# Fitting a minibinder to a winged helix protein

A lone histidine sits among the leucines and alanines of this largely helical site, offering a hydrogen bond in greasy surroundings. It belongs to the target, a winged helix DNA-binding domain-containing protein from Actinomycetes.

Target sequence: MSVTEPTADALPQLEQLLLDPTRLTIVSLVSATNWCEFAFVRANAQLSDSALSKQLTTLGGAGLVEIRKGYVGRRPRTWVRATPAGRERLRTHLAGLQQIADRAQQAAAGLPDDDTDPGTGTSAS

Starting minibinder, 66 residues: VERILRRYERRLRKNFARLRRRARPRFSPGAAAAVMDVQQRAIPLLEEAIRAARRRPGDDEEEEKD

Predicted complex (target, then binder):
Amino acid sequence: MSVTEPTADALPQLEQLLLDPTRLTIVSLVSATNWCEFAFVRANAQLSDSALSKQLTTLGGAGLVEIRKGYVGRRPRTWVRATPAGRERLRTHLAGLQQIADRAQQAAAGLPDDDTDPGTGTSAS
Amino acid sequence: VERILRRYERRLRKNFARLRRRARPRFSPGAAAAVMDVQQRAIPLLEEAIRAARRRPGDDEEEEKD
Repeated sequence: MSVTEPTADALPQLEQLLLDPTRLTIVSLVSATNWCEFAFVRANAQLSDSALSKQLTTLGGAGLVEIRKGYVGRRPRTWVRATPAGRERLRTHLAGLQQIADRAQQAAAGLPDDDTDPGTGTSAS
Repeated sequence: VERILRRYERRLRKNFARLRRRARPRFSPGAAAAVMDVQQRAIPLLEEAIRAARRRPGDDEEEEKD
């Protein structure tokens, strides 16, 4: 992986790059579709050209998206899609959030494994 | 851990509010809905995770003792 931060290791279930809401938005959009035009991604993520271009460079360098350039007639077009790794890492990121939330619920709610009859010789530790 | 999750939640909410302000039916709603769906699911999960981090008052003990 690229840069590591010690605080980032506190959340190993989560994807570092997707802790940025803009990158989460872009990867989510392109994961839900196939090839997306740059303009489509820009409009739906509501970014400037330069902001989207910077984010796509970062995501492409990390292997989360694939960028393709071409032409429709005389007009240059840029297309973006999620790579298989990008789709997987998005899924893992959301599952990591679910995992963290599940642990919180267990701790707060006194979950059903407290269903064990408390009077039957289990109170040791 | 709580600081990271609070910052993430705050930034997600700001980004989501921005996207909702300018939502217009110009493009396929399926792709736009997918983006919004992911963000809407992530925020409640972050709220739960932040509650868990608050339950642990000793969470900040790792950052010091130097």

All structures here were modeled, and every verdict on binding is a prediction drawn from them, not a measurement.

Initially, Y8 on binder helix 1 hydrogen-bonded to that histidine, H93, while helix 2 lay along target residues including L24, L94 and L97. Each candidate made two swaps in the current lead, the best binder so far.

## 1. I4→L and F27→L

Carrying I4→L and F27→L, the binder was predicted to match the starting design, which remained the lead. Position 4 kept target L11 but traded T7 for A10, while loop position 27 moved from target F40 to N44. Packing was apparently just redistributed.

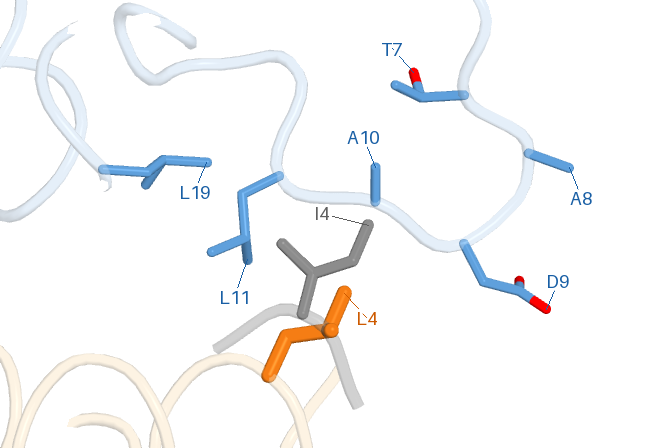
I4→L near target T7, A10 and L11, with the old side chain gray, the new one orange and target residues blue. In every panel, a dashed line is a polar contact in that particular model; the discussion ignores those that don't recur across predictions.

## 2. L5→R and Y8→H

Our calculations indicated that L5→R and Y8→H disfavored complex formation. No reliable pose emerged. In helix 1, L5 had packed against target L11, and Y8 had bonded to target H93 and the L18 backbone. A shorter histidine might not reach both.

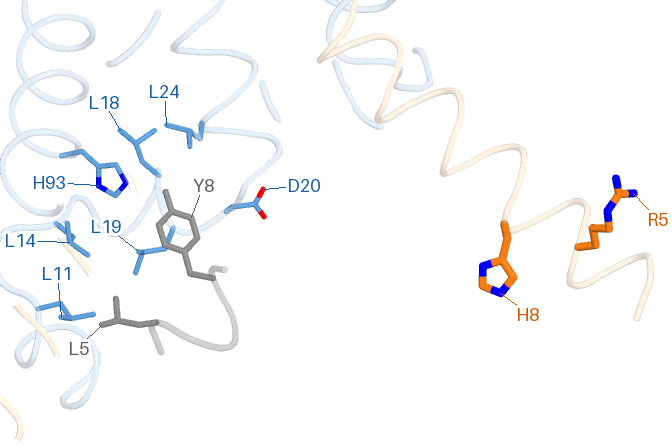
Y8→H and L5→R, overlaid on the earlier pose near target L11, L18 and H93.

## 3. L19→Y and A42→K

After L19→Y and A42→K, the binder was expected to bind more loosely. Its placement was uncertain. Binder L19 had rested against target T25, A45 and Q46, and A42 had grazed target L97. Extra bulk or a buried charge may have interfered.

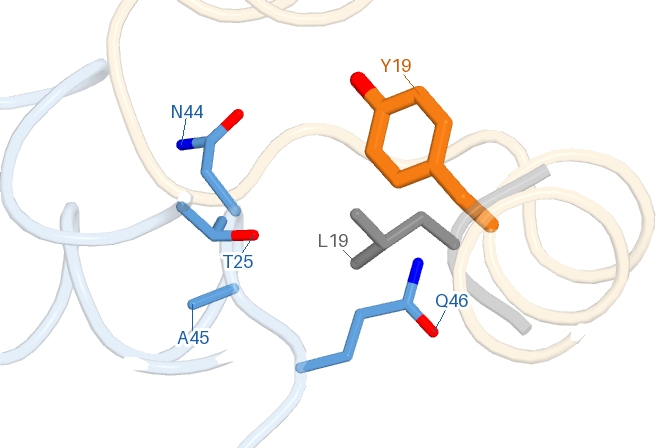
L19→Y, overlaid on the earlier pose near target T25, A45 and Q46.

## 4. L5→E and E48→A

With L5→E and E48→A, the modeled interaction was weaker than the current lead's. The binder found no convincing position. Glutamate would put charge beside hydrophobic target L11, while alanine might lose E48's contact with target A101.

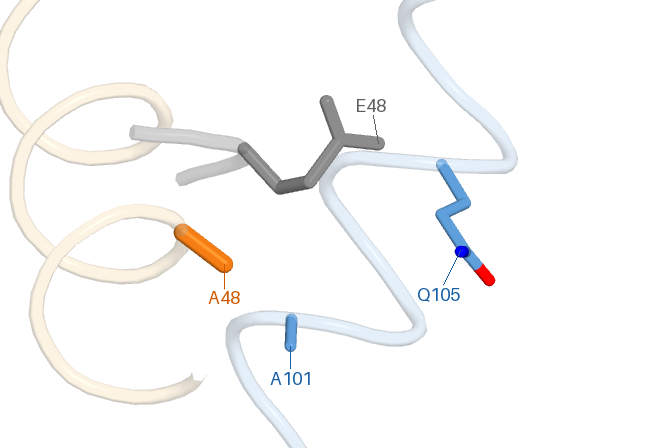
E48→A beside target A101 and Q105.

## 5. R11→V and L19→W

The calculations suggested that R11→V and L19→W worked against binding. The pose was unresolved, but valine could not keep R11's salt bridge to target D20, and tryptophan may have crowded target T25.

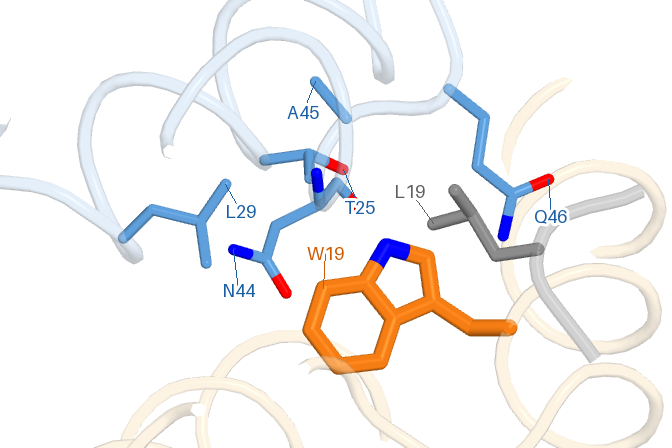
L19→W near target T25, A45 and Q46.

## 6. R22→H and Q39→F

After R22→H and Q39→F, predicted binding tightened, and both swaps were kept. Loop position 22 still touched target Q46. In helix 2, position 39 exchanged a hydrogen bond to target T25 for packing against L24 and T25, suggesting that this patch suited a nonpolar partner. Elsewhere, binder R55 reached target A108.

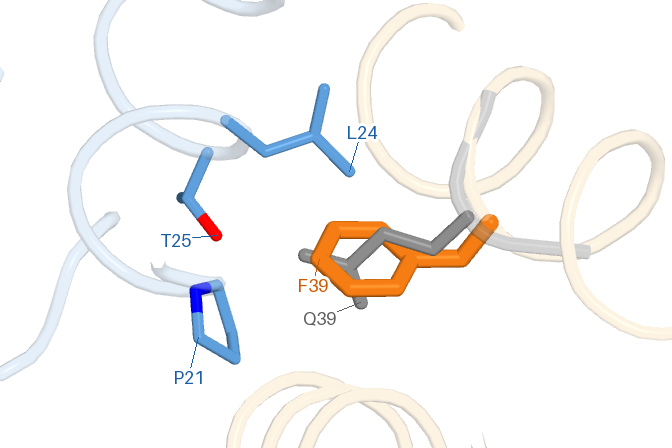
Q39→F beside target P21, L24 and T25.

## 7. Y8→D and A31→V

Carrying Y8→D and A31→V, the binder had a far weaker computed interaction than the current lead. It could not be placed reliably. A31 had contacted target F40, but the likelier problem was replacing Y8's ring, which lay against target L19 and H93, with a short, charged group.

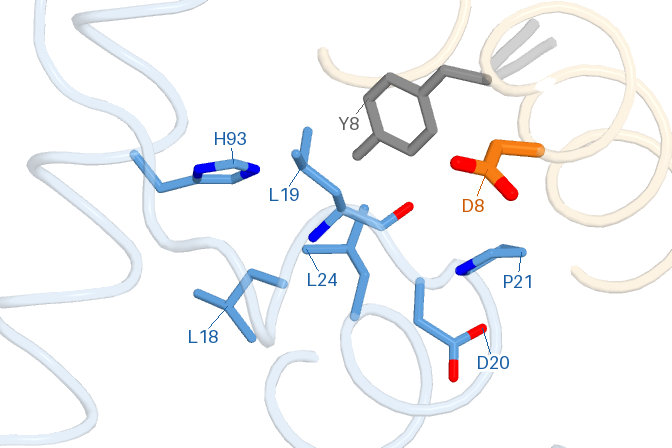
Y8→D near target L18, L19 and H93.

## 8. A34→P and A42→L

Our calculations indicated that A34→P and A42→L strongly disfavored the complex. No dependable arrangement appeared. A34 had brushed target A32, and A42 target L94 and L97. Proline may have distorted helix 2, or leucine may have lacked room.

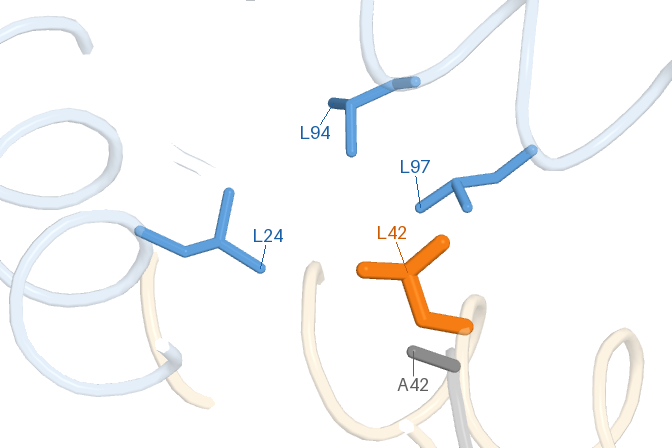
A42→L among target L24, L94 and L97.

## 9. A32→M and E48→R

After A32→M and E48→R, the binder was expected to hold tighter and became the current lead. In helix 2, the longer methionine turned a glancing contact with target N44 into packing. R48 rested on target A101 and formed a salt bridge with D102, a charge that glutamate could not complement.

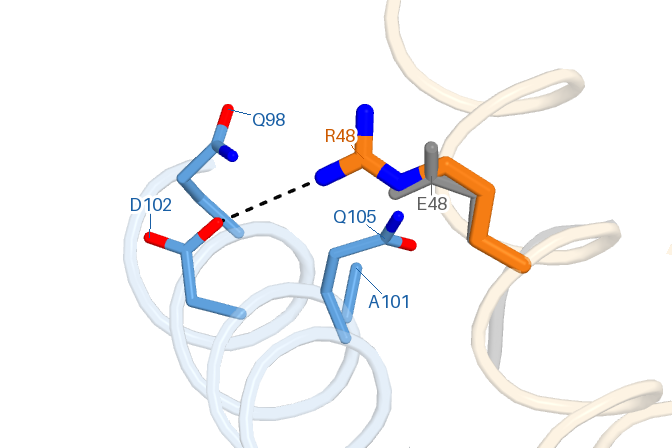
E48→R beside target A101, D102 and Q105.

## 10. I4→M and N15→E

With I4→M and N15→E, the predicted interaction surpassed the current lead's, and both swaps carried forward. M4 still met target L11. E15 retained packing on target P21 and a hydrogen bond to T25, but lost the bond to P21's backbone. The benefit may have been indirect, as binder R18 and L19 gained contacts with target A45.

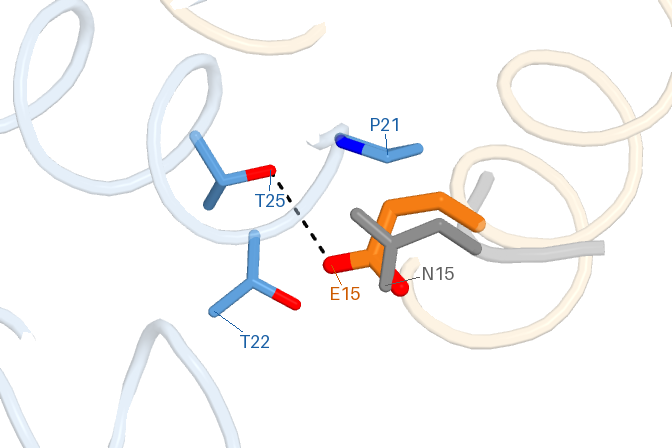
N15→E near target P21, T22 and T25.

## 11. V38→S and F39→L

Modeling indicated that V38→S and F39→L made complex formation less favorable. Serine kept target L94 but lost L24 and S28, although binder L39 packed against target L24. The pose shifted and other packing fell away, suggesting that bulk here helped seat helix 2.

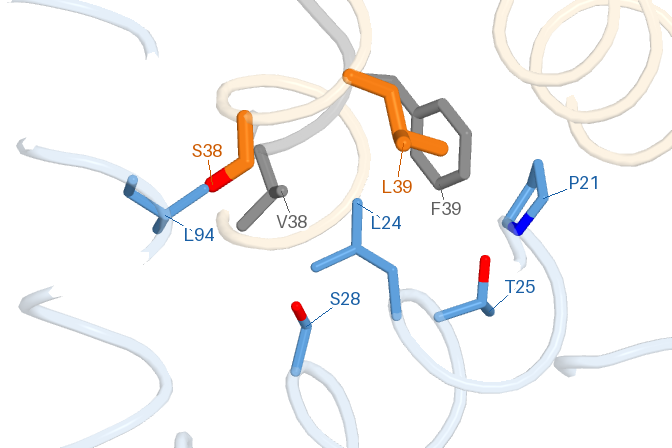
V38→S and F39→L near target L24, S28 and L94.

## 12. R48→T and A52→E

After R48→T and A52→E, the binder was predicted to bind about as before, so the lead stood. T48 touched target A101 and Q105, and E52 preserved contact with target A104. This end of helix 2 seemed tolerant of polar side chains.

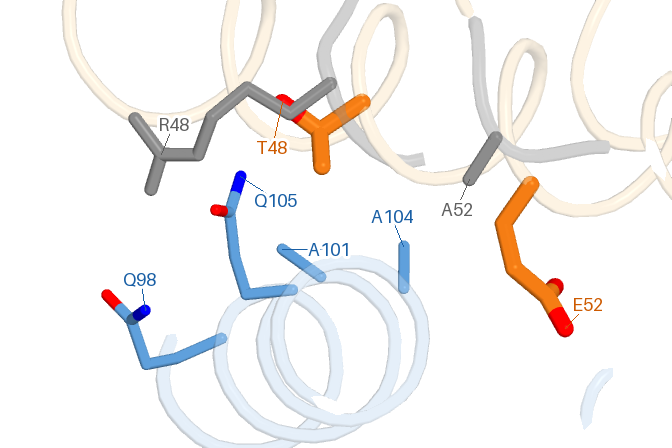
R48→T and A52→E beside target A101, A104 and Q105.

## 13. L45→Y and A53→M

Carrying L45→Y and A53→M, the binder formed a stronger modeled interaction and took the lead. Y45 still covered target L97 and Q98, though no longer A101. M53 reached target A104, where alanine had made no lasting contact, and binder Y8 added packing against target L18 and L97. Broader nonpolar coverage plausibly helped.

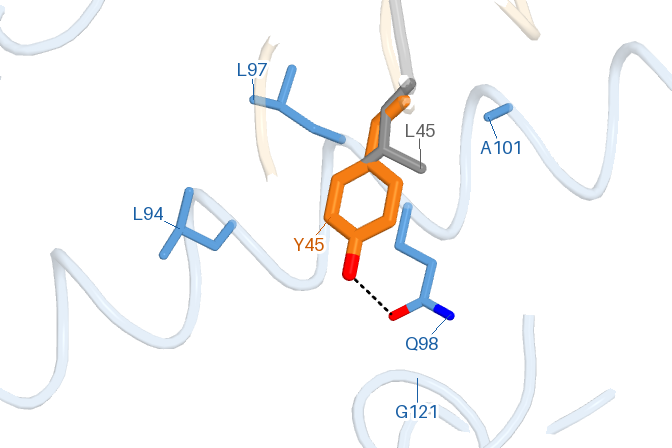
L45→Y near target L97, Q98 and A101.

## 14. M32→E and R56→D

Our calculations indicated that M32→E and R56→D greatly hindered association. The geometry was left uncertain. M32 had lain against target N44, and loop residue R56 against target A107 and A108. Acidic groups, costly to remove from water, probably replaced that packing poorly.

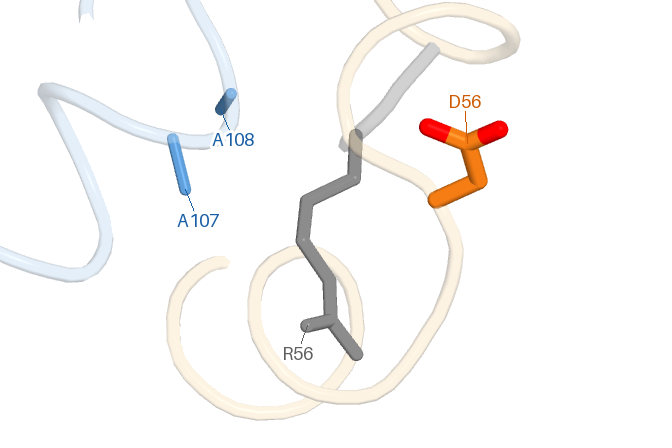
R56→D, overlaid on the earlier pose near target A107 and A108.

## 15. V1→M and A31→V

After V1→M and A31→V, tighter binding was predicted, and both swaps were retained. M1 reached target L11, while V31 turned alanine's faint contacts into packing against target L29, A32 and T33. This pointed to Y8→D as the trouble in candidate 7, although the surrounding sequence had since changed.

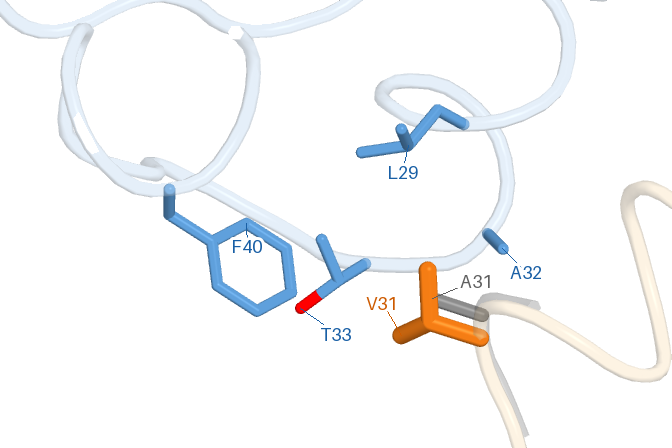
A31→V among target L29, A32, T33 and F40.

## 16. V38→T and R56→L

With V38→T and R56→L, the computed interaction roughly matched the current lead's, and neither was adopted. Threonine, shaped like valine, kept target L24, S28 and L94 and added a hydrogen bond to S28. L56 preserved packing against target A107 and A108, suggesting that positive charge was dispensable there.

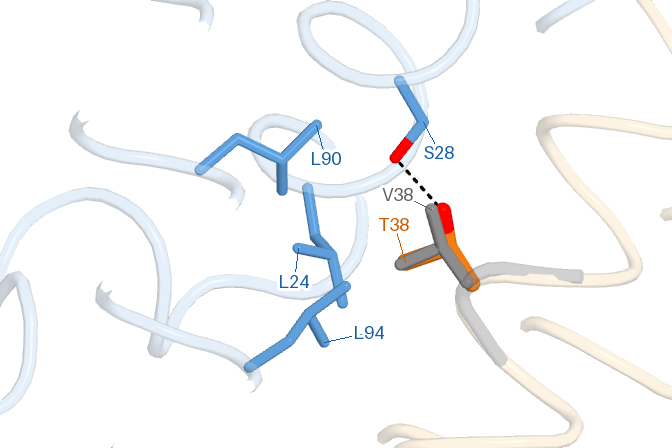
V38→T beside target L24, S28 and L94.

## 17. V38→T and R41→E

The calculations found V38→T and R41→E about neutral toward binding, leaving the lead unchanged. E41 packed against target L94, which arginine had only skimmed. T38 again bonded to target S28, perhaps merely repaying the cost of burying its hydroxyl.

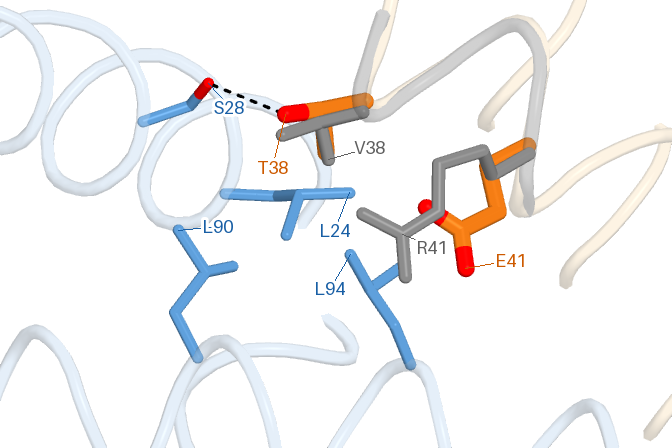
V38→T and R41→E near target L24, S28 and L94.

## 18. R18→M and A49→P

After R18→M and A49→P, the binder was expected to bind far more loosely. No trustworthy pose was found. Methionine could not reproduce R18's hydrogen bonds to target A45 and Q46, and proline may have disrupted helix 2 opposite target I100 and A101.

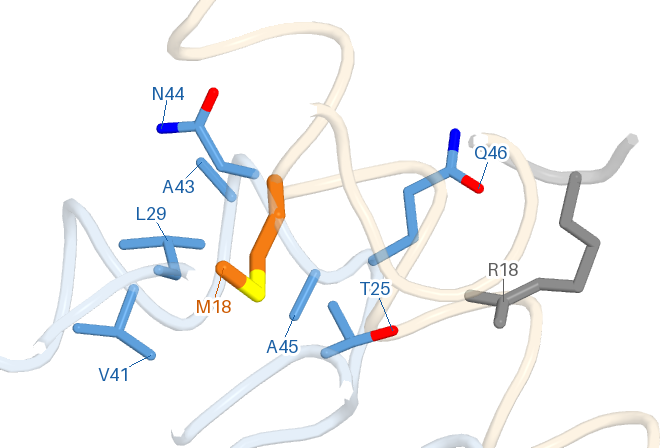
R18→M, overlaid on the earlier pose near target A45 and Q46.

## 19. L19→H and M32→Q

Carrying L19→H and M32→Q, the binder had a much weaker predicted interaction than the current lead. Its position remained unclear. Both swaps made packing residues more polar, possibly loosening their fit against target T25 and N44, respectively.

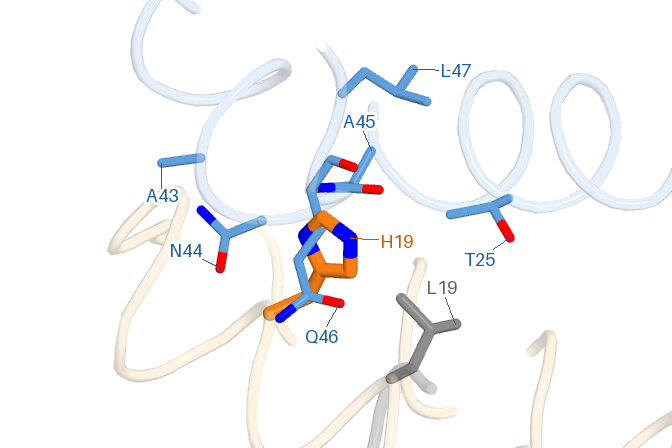
L19→H, overlaid on the earlier pose near target T25, N44 and Q46.

## What this target wants

Candidate 15 was the best overall, with a confidently modeled interface and far better predicted binding than the start. It carried V1→M, I4→M, N15→E, R22→H, A31→V, A32→M, Q39→F, L45→Y, E48→R and A53→M.

Final sequence: MERMLRRYERRLRKEFARLRRHARPRFSPGVMAAVMDVFQRAIPYLERAIRAMRRRPGDDEEEEKD

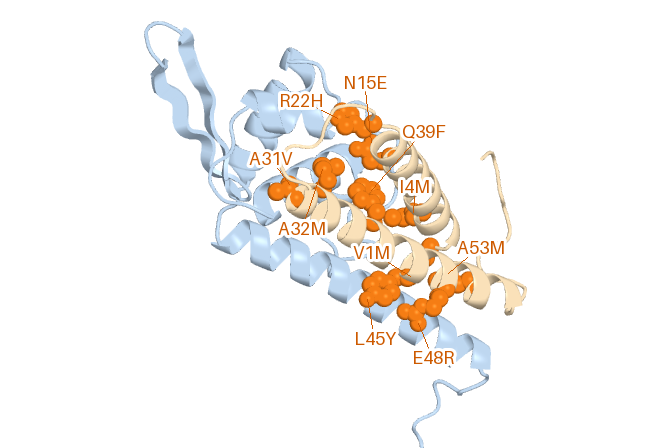
The final complex, with the target pale blue, the binder pale orange and changed side chains as orange spheres.

On binder helix 1, the predictions favored tyrosine at 8 against target H93, arginine at 18 for hydrogen bonding, and leucine at 19. On helix 2, they favored nonpolar packing at 31, 32 and 53, a valine-shaped residue at 38, and aromatics at 39 and 45. Arginine at 48 could pair with target D102 but appeared replaceable.

The predictions argued against prolines in helix 2, larger residues at 19 or 42, charge at 5, and acids at 8, 32 or 56. Because swaps always came in pairs, these preferences for individual positions remain inferences.